# Nanobody substitutions against an FMN-binding domain-containing protein

The target was an FMN-binding domain-containing protein, and the sequence used may represent just one domain of it.

Target sequence: MKKMLFILTFLINVLSFSALKNGIYSVEKKYDGNWSSFVKLTIKDGKIIGAQYDRRNQNGELFSMSQSSFRDVSLEISRNLVNTQNVNSVTGKDAKALSEFKELSNFLINKANNGEVGEFKM

Starting nanobody (VHH) sequence: DVQLVESGGGLVQPGGSLRLSCAASESISGILVMAWYRQGPGEQRELVAVITNGGKPKYADSVKGRFTISRDNAKNMVYLLMSNLRPEDTAVYYCNRLNLGPWGQGTQVTVSS

A model of the two together, with the target as the first chain:
């Protein structure tokens, strides 16, 4: 009886303990010319379980699909975030892309802190 | 990878208080959720409290109203203020990112008369 009650209490506390709304948080910001940069974070149970950083033009075409060096950078940055769970300790080869990623991702952390799931423009 | 060092544990009487500290080797300002866990003798590690990057806390029912988690992103510190301690709070306490290893050495809290 005590062991079953203890186990049930433990499971309930784990399941009810999320501090943030699960969902996809995304933000877009004008970059240059016809391009906008965007970040998309998938948050579940207090963790970033997926991250995407890219640029798209007015036709919806992704910069990473035509620029292999940028594709490599964007994948490296996104993978590093998921592995470290720290937006501000993410590393990458492209300092400008890294700075942009951190700016957009910190914007989304603020939205997550406020429970604001959705799509945003900066 | 962030290294986390827990401190501030000790031996206290029931009803006493302790303040645990967690020092991070790197900036924690970009970590979405920080947490305190504990592991009692022969028990599984359990989540005690969490705090978001923006300072919003949540607590396990067993410690709600007695424990306070806080976070100082500028100093790379996380704290657990424990009040009105009970013998069942006896455990090794660990700080970490939510649901992510590896674990530090922890800090022992022993509540005994």
């Amino acid at each position: 009886m005590k062991k079953m009650l203890f186990i049930l209490t433990f499971l309930i506390n784990v399941l009810s303990f999320s501090a943030l709304k699960n969902g996809i948080y995304s933000v877009e910001k004008k970059y240059d010319g016809n391009w906008s940069s965007f970040v998309k974070l998938t948050i579940k149970d207090g963790k970033i379980i997926g991250a995407q950083y890219d640029r798209r033009n007015q036709n919806g075409e992704l910069f990473s699909m035509s620029q292999s060096s940028f594709r490599d950078v964007s994948l490296e940055i996104s993978r590093n975030l998921v592995n470290t769970q720290n937006v501000n300790s993410v590393t990458g080869k492209d300092a400008k892309a890294l700075s942009e990623f951190k700016e957009l991702s910190n914007f989304l952390i603020n939205k997550a802190n406020n429970g604001e799931v959705g799509e945003f423009k900066m | 990878d962030v290294q986390l060092v827990e401190s501030g544990g000790g031996l206290v009487q029931p009803g006493g208080s302790l303040r645990l500290s967690c020092a991070a080797s790197e900036s924690i300002s970009g970590i979405l959720v920080m947490a305190w866990y504990r592991q009692g003798p022969g028990e599984q590690r359990e989540l005690v409290a969490v705090i978001t990057n923006g300072g919003k806390p949540k607590y396990a029912d067993s410690v709600k109203g007695r424990f306070t988690i806080s976070r100082d992103n500028a100093k790379n510190m996380v704290y657990l203020l424990m009040s009105n301690l009970r013998p069942e709070d006896t455990a090794v306490y660990y700080c970490n990112r939510l649901n992510l290893g590896p674990w530090g050495q922890g800090t022992q809290v022993t509540v005994s008369s």

Residues are numbered sequentially along each chain, not by an antibody scheme. All structures and binding effects described here were predicted by computation, and none was measured in a laboratory.

The site consisted largely of target loops, around F17 to L20, G46, and Q85 to N88, with K47 on a strand and T84, I109 and N113 on helices. In the starting design, CDR1 lay against target L20 and N86 to N88, CDR2 reached from target F17 to N113, and CDR3 met target G46, K47, T84 and Q85.

## Trial 1: V33I/G54N

In the starting binder, V33 of CDR1 rested against target L20 and G46, and the backbone of G54 in CDR2 hydrogen-bonded to target N113. The pair was predicted to be tolerated, without a gain, so the starting design remained the running best. I33 touched the same residues as valine, while N54 contacted N113 without the backbone bond. The extra methyl group at position 33 apparently found nothing new.

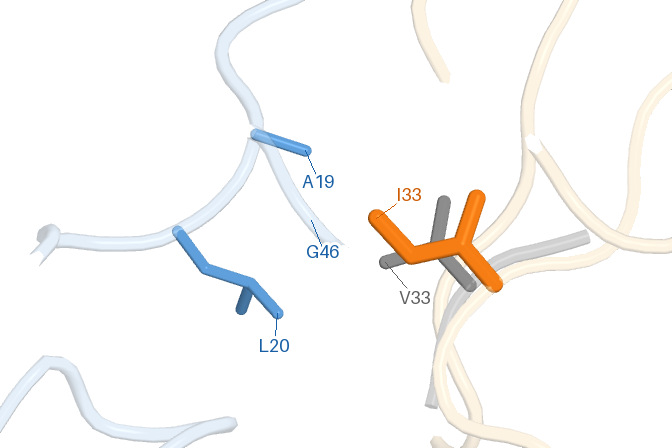
V33I beside target A19, L20 and G46, with the old side chain in gray, the new one in orange and target residues in blue. In every panel, a dashed line is a polar contact in that particular model; a bond that most other predictions lack is treated as absent in the text.

## Trial 2: V33Q/N53S

Binder V33, next to target L20 and G46, became glutamine, and CDR2 residue N53, which leaned on target I109, became serine. Predicted affinity rose, and this became the running best.

Q33 hydrogen-bonded to target S18 and the A19 backbone while lying against A19 and L20, and S53 bonded to target N113. Binder L32, A60 and L98 gained contacts with target I48, F17 and S18, respectively. Glutamine probably suited this loop because its methylenes preserved nonpolar contact while its amide reached exposed polar groups, although S53 may share the credit.

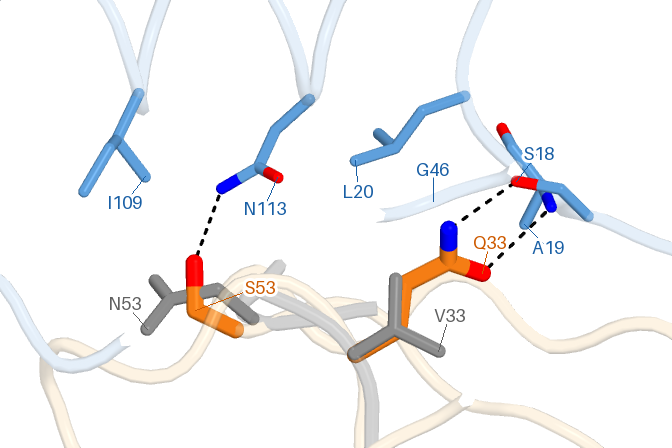
V33Q/N53S with target S18, A19, L20, G46, I109 and N113.

## Trial 3: T52L/Y59I

In CDR2, T52 sat against target A19 and L20, and Y59 only grazed target F17. The variant was predicted to bind far worse and was dropped. L52 added contact with target N113, and I59 stayed peripheral. In CDR3, L98 lost target S18, and packing against target K47 passed from N99 to L100. These modest shifts did not explain so large a loss.

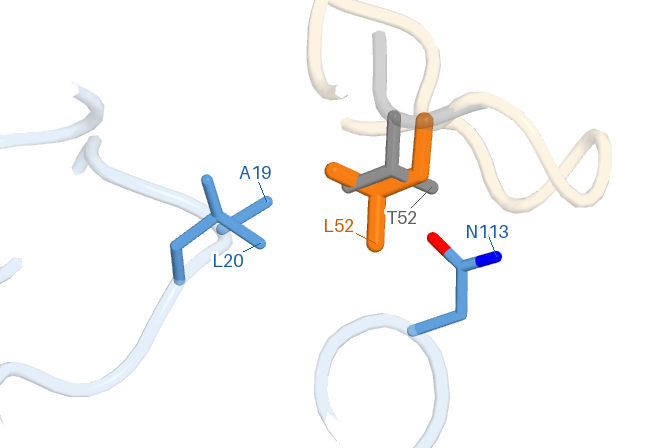
T52L near target A19, L20 and N113.

## Trial 4: I31F/Q33V

CDR1 residue I31 lay against target N86, while Q33 held its bonds to target S18 and A19. Predicted affinity fell sharply. F31 touched target Q85 as well as N86, but V33 reached only target G46, and binder R97 and N99 lost their bonds to the backbones of target T84 and D45. Removing the glutamine amide was a likely cost, and the bulky ring may have added to it.

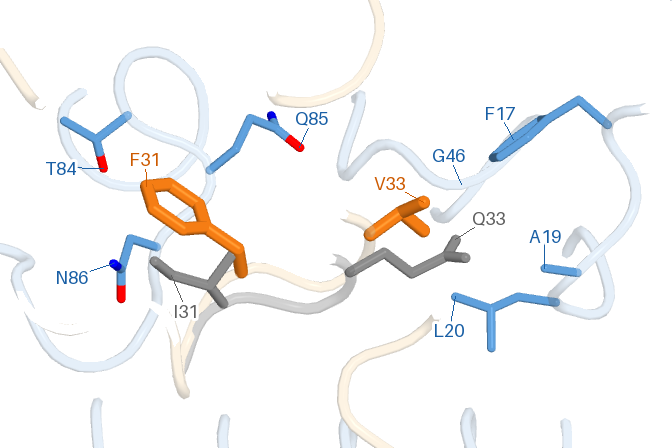
I31F/Q33V among target A19, L20, G46, Q85 and N86.

## Trial 5: L32S/S53T

L32 of CDR1 nestled among target L20, I43, I48 and I109, and binder S53 bonded to target N113. The substitutions were predicted to be severely damaging, and no reliable binding arrangement emerged. Serine probably left that hydrophobic cluster unfilled, though this trial alone could not separate its effect from that of S53T.

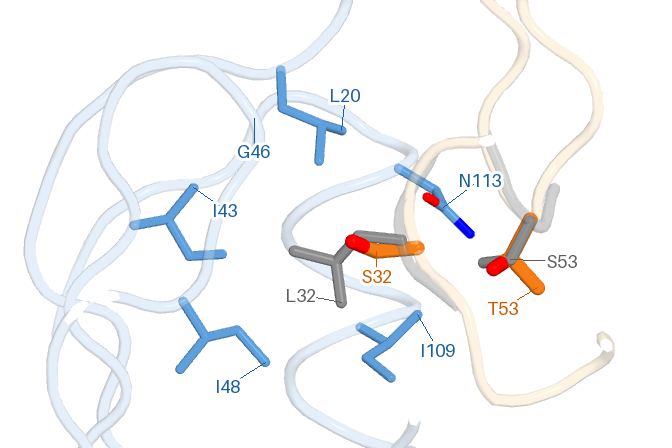
L32S/S53T laid onto the earlier design's pose, with target L20, I43, I48, I109 and N113.

## Trial 6: V50M/K58Q/Y59L

These CDR2 residues all faced target F17: V50 and K58 pressed against it, and Y59 brushed it. K58 also touched target A19 and bonded to the S18 backbone. Predicted affinity decreased greatly. The variant could not be placed with confidence, perhaps because reshaping several neighbours of F17 at once spoiled the fit around its ring.

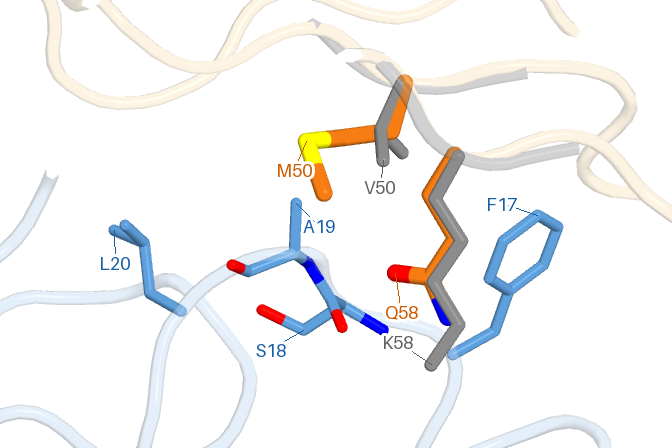
V50M/K58Q superimposed on the earlier design's pose, beside target F17, S18, A19 and L20.

## Trial 7: S29F/Y59E

S29 in CDR1 hydrogen-bonded to target N88, while binder Y59 lay at the fringe of target F17. This pair was predicted to weaken binding drastically, leaving no dependable model of the complex. Phenylalanine cannot replace the serine hydroxyl's bond, and glutamate put a charge near an aromatic patch; either could have been responsible.

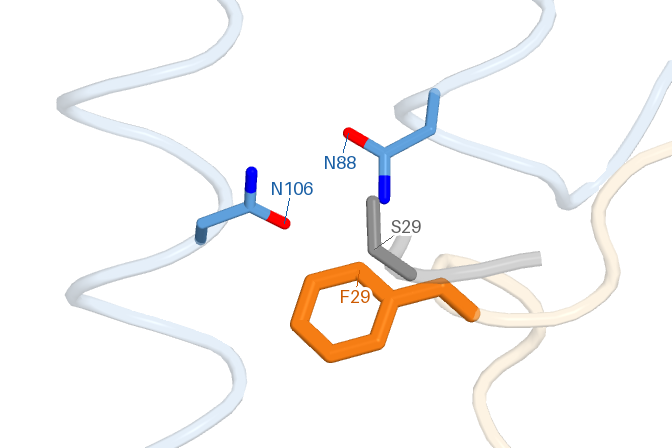
S29F near target N88 and N106.

## Trial 8: T52M/K58W

Binder T52 contacted target A19 and L20, and K58 ran alongside target F17 to A19, bonding to the S18 backbone. With both replaced, the design was predicted to bind much worse, and its position on the target was uncertain. The larger, more hydrophobic side chains may have crowded a loop whose backbone offered polar partners.

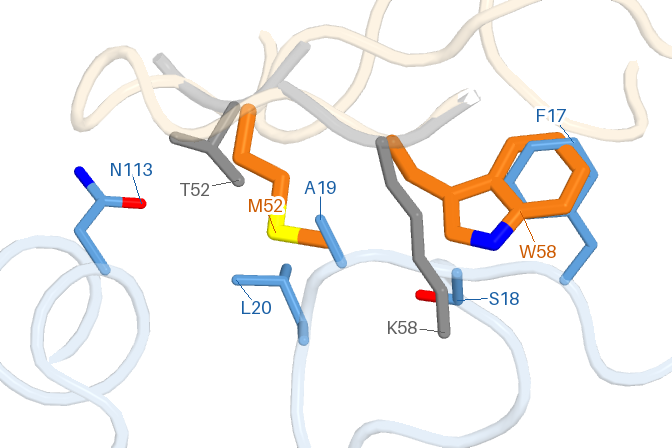
T52M/K58W overlaid on the earlier design's pose, with target F17, S18, A19, L20 and N113.

## Trial 9: S53T/L98H

Binder S53 bonded to target N113, and L98 in CDR3 rested on target S18 and G46. Predicted affinity was essentially unchanged, so V33Q/N53S stayed the running best.

T53 traded the bond for contact with target I109, H98 bonded to the backbones of target F17 and D45, and binder V50 reached target S18. Binder K58 and N99, however, lost their bonds to target S18 and D45, so gains and losses may have cancelled. Tolerance of T53 here pointed to L32S as the likelier problem in trial 5.

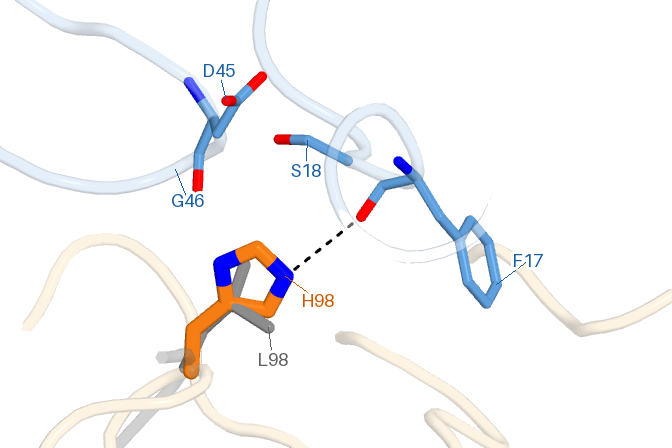
L98H with target F17, S18, D45 and G46.

## Trial 10: S27R/L32N

In CDR1, the S27 backbone bonded to target N86, and L32 occupied the cluster of target L20, I43, I48 and I109. Predicted affinity fell steeply, with no credible bound structure. Asparagine is close to leucine in size, so the result suggested that this cluster needed nonpolar character, although the arginine could also have contributed.

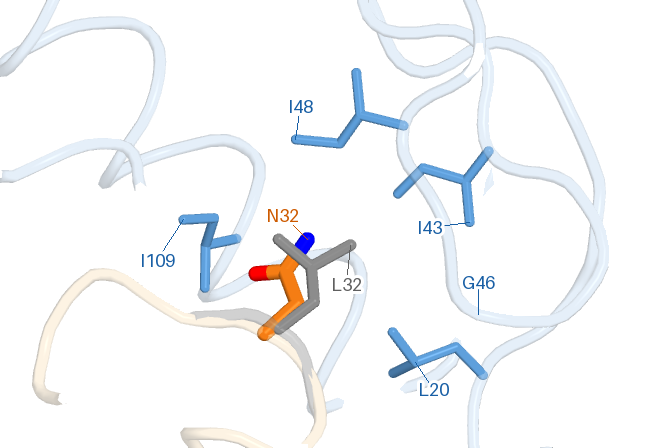
L32N laid onto the earlier design's pose, among target L20, I43, I48 and I109.

## Trial 11: T52N/L98I

Binder T52 lay against target A19 and L20, and L98 against target S18 and G46. The combination was predicted to strengthen binding and was carried forward, making V33Q/T52N/N53S/L98I the running best.

N52 kept threonine's contacts and bridged the backbones of target A19 and N113 with hydrogen bonds. I98 took over from binder N99 in touching target K47 and bonding to it through the main chain. Binder Q33 gained a bond to the target L20 backbone, and V50 reached target S18 and A19. The bridge was a plausible source of the gain, since the similarly sized leucine of trial 3 touched the same residues without bonding, but neither substitution was tested alone.

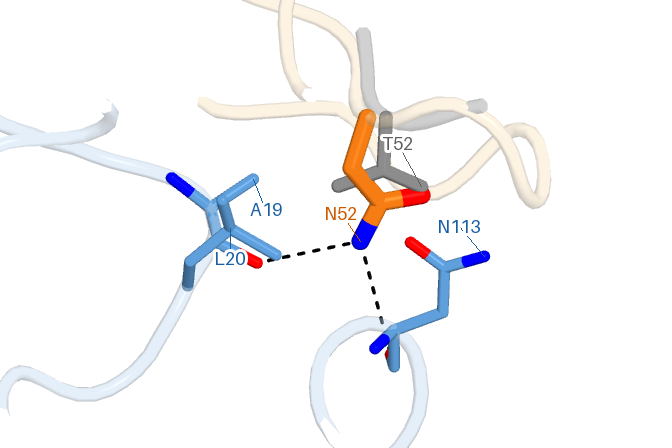
T52N beside target A19, L20 and N113.

## Trial 12: K56T/I98F

K56 of CDR2 made only glancing contact with target A19 and N113, while binder I98 engaged target K47. Predicted affinity decreased, and the running best stood. T56 remained marginal, and F98 left K47 for target S18, D45 and G46. Binder K58 gained a bond to the target S16 backbone and L100 reached K47, but N52 lost its bond to A19, and V50 lost S18 and A19. Accommodating the ring may have disturbed CDR2.

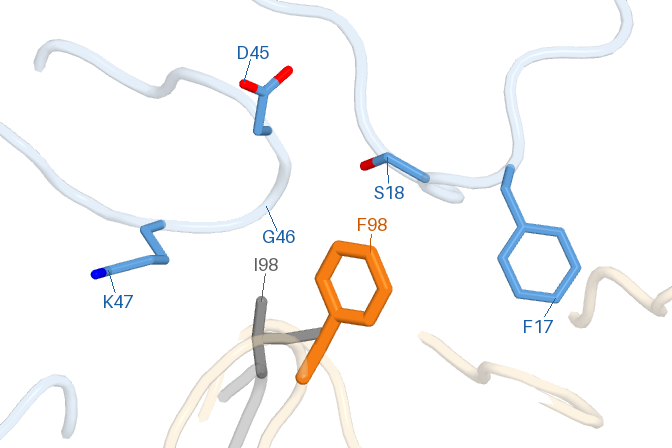
I98F with target F17, S18, D45, G46 and K47.

## Trial 13: I31V/G54H

Binder I31 touched target N86, and G54 just skimmed target N113. The pair was predicted to be highly damaging. Yet V31 still met N86, H54 contacted and hydrogen-bonded to target N110 and N113, and binder N99 regained its backbone bond to target K47. The contacts did not account for the loss, a reminder that added hydrogen bonds need not improve a design.

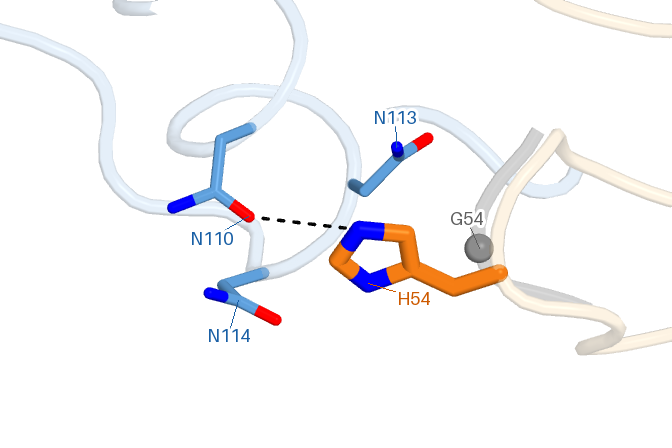
G54H near target N110, N113 and N114.

## Trial 14: K56T/I98F/N99G

The substitutions of trial 12 returned together with N99G in CDR3. In the running best, K56 lay at the edge of target A19 and N113, I98 engaged target K47, and N99 scarcely reached K47. Predicted affinity increased, and all three substitutions entered the running best.

F98 settled against target F17, S18 and G46, T56 stayed marginal, and G99 had no lasting target contact. Binder N52 kept its bridge, Q33 exchanged the backbone of target L20 for that of G46 as a bonding partner, and L100 reached target K47. Binder S27 lost its bond to target N86, and L32 lost target I43.

Only N99G distinguished this design from trial 12, so it turned a predicted loss into a gain. Glycine probably gave CDR3 the room or backbone freedom to seat the ring without disturbing N52.

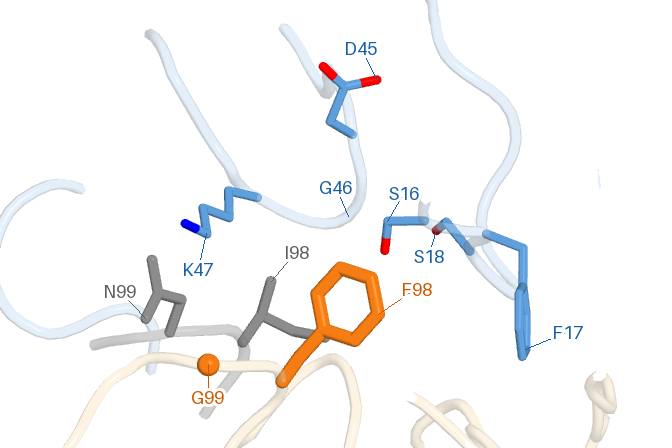
I98F/N99G beside target F17, S18, D45, G46 and K47.

## Trial 15: L32F/G54T

Binder L32 sat among target L20, I48 and I109, with G54 at the margin of target N113. The variant was predicted to bind far worse and had no well-defined placement. Phenylalanine may have been too large for the cluster despite being hydrophobic, or branched threonine may have strained the CDR2 loop.

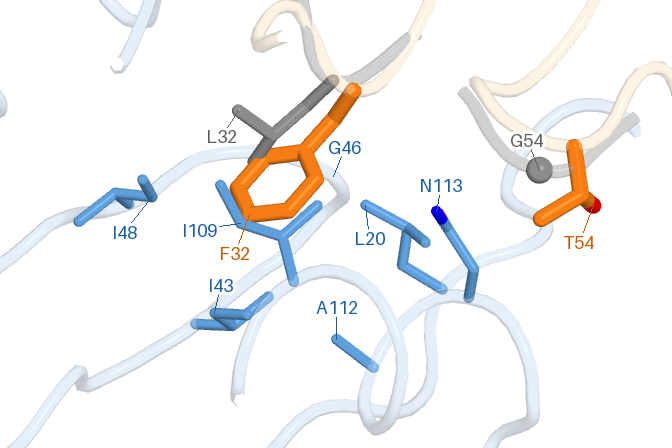
L32F/G54T with target L20, I43, I48, I109 and N113.

## Trial 16: S29Q/G30L/S53I

Binder S29 and S53 bonded to target N88 and N113, respectively, and G30 of CDR1 paired backbone to backbone with target V87. A large fall in predicted affinity followed, and the new contacts could not be assigned reliably. A side chain at position 30 may have obstructed the close backbone approach, while isoleucine lacked the hydroxyl of S53.

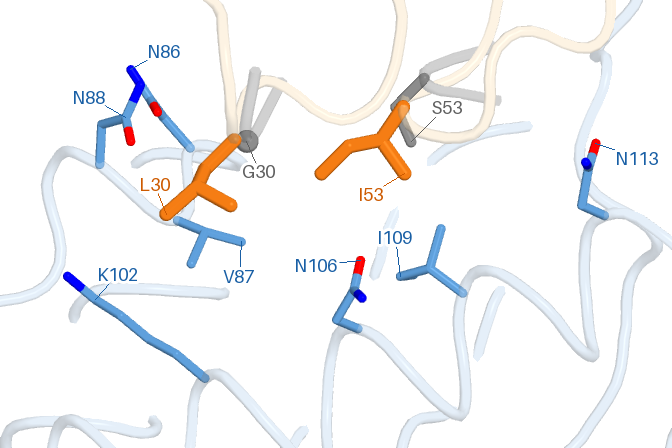
G30L/S53I near target N86, V87, N88, I109 and N113.

## Trial 17: G30N/Q33I

Binder G30 paired with target V87, and Q33 bonded to target S18 and the backbones of A19 and G46. Replacing them was predicted to weaken binding severely, and no trustworthy complex resulted. Isoleucine had been tolerated in place of valine in trial 1, but here it removed an amide's bonds. Losing the glycine may have compounded the cost.

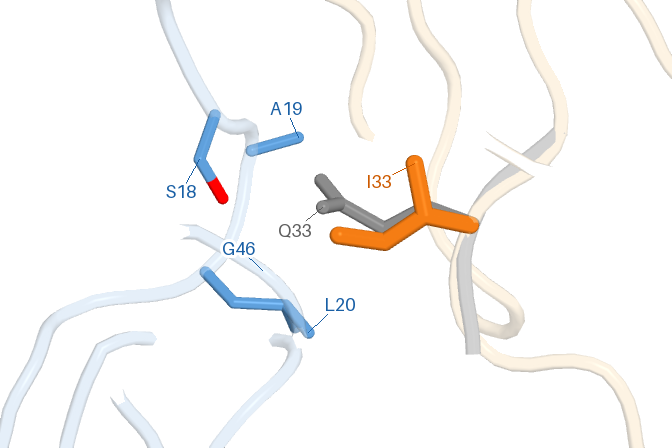
Q33I superimposed on the earlier design's pose, beside target S18, A19, L20 and G46.

## Trial 18: Q33G/F98G

Binder Q33 and F98 both engaged target S18 and G46, with Q33 also covering A19 and L20, and F98 covering F17. Predicted affinity fell far below that of the running best, and the binding geometry was unresolved. Removing both side chains probably left a gap between these target loops and loosened the CDRs.

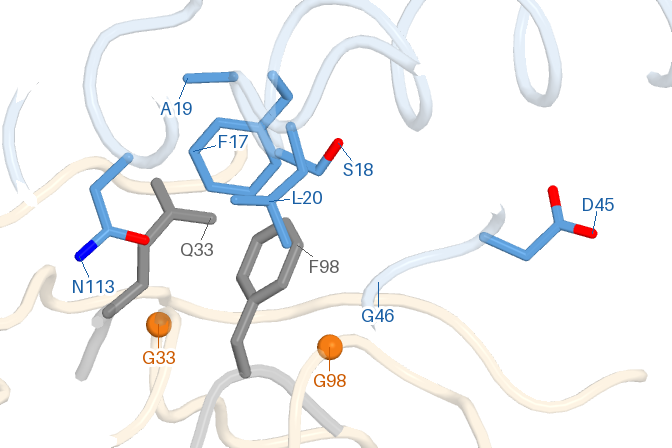
Q33G/F98G with target F17, S18, A19, L20 and G46.

## Trial 19: S29L/G30Q/F98Y

Binder S29 and G30 bonded to target N88 and V87, respectively, and F98 lay against target F17, S18 and G46. The set was predicted to be very damaging. Y98 kept the ring's contacts and added a bond to the F17 backbone, but L29 hardly reached N88, and Q30 leaned on N88 without bonding to V87. The lost CDR1 bonds were therefore the likelier cause.

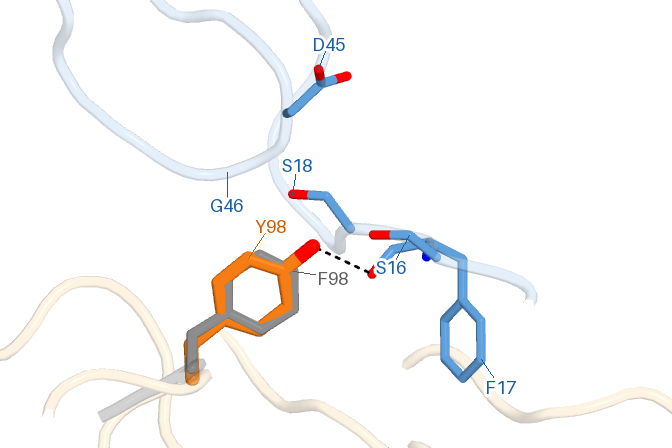
F98Y beside target S16, F17, S18, D45 and G46.

## The final design: V33Q/T52N/N53S/K56T/L98F/N99G

The design from trial 14 was the best overall, accumulating substitutions from trials 2, 11 and 14. It was predicted to bind far better than the starting nanobody, with a confidently modelled interface.

Final sequence: DVQLVESGGGLVQPGGSLRLSCAASESISGILQMAWYRQGPGEQRELVAVINSGGTPKYADSVKGRFTISRDNAKNMVYLLMSNLRPEDTAVYYCNRFGLGPWGQGTQVTVSS

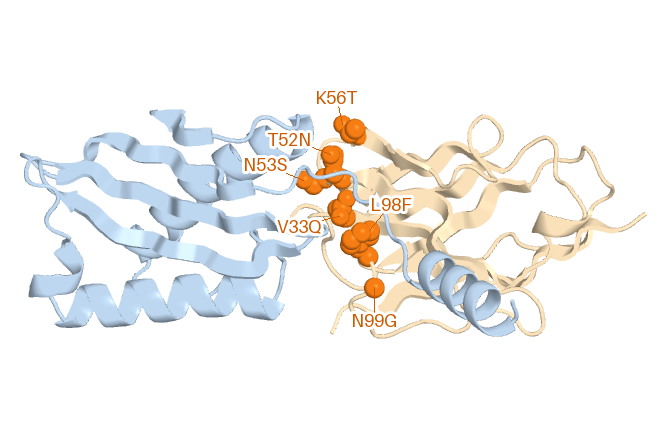
The whole final complex, with the target in pale blue, the binder in pale orange and side chains that differ from the start as orange spheres.

## What this target wants from a binder

The predictions favored a hydrophobic anchor flanked by polar groups that reached the target's backbone. Binder L32 supplied the anchor against target L20, I48 and I109. Amides suited positions 33 and 52, with glutamine linking target S18, A19 and G46 and asparagine bridging target A19 and N113. A small hydroxyl residue suited position 53.

Binder S29, G30 and I31 held target N86 to N88, while binder L47, V50, K58 and A60 surrounded target F17. In CDR3, phenylalanine at position 98 was favored when glycine followed it. Binder R97 bonded to the target T84 backbone and L100 touched target K47 and Q85, though neither was varied.

The predictions disfavored designs with polar or aromatic residues at binder position 32, larger residues at 29 or 30, bulky nonpolar ones at 52, or replacements of Q33, I31, K58 or Y59. Because those substitutions came in combinations, each warning is an inference. Overall, the favored designs preserved the anchor and the close CDR1 backbone pairing while adding hydrogen bonds to the target's loops.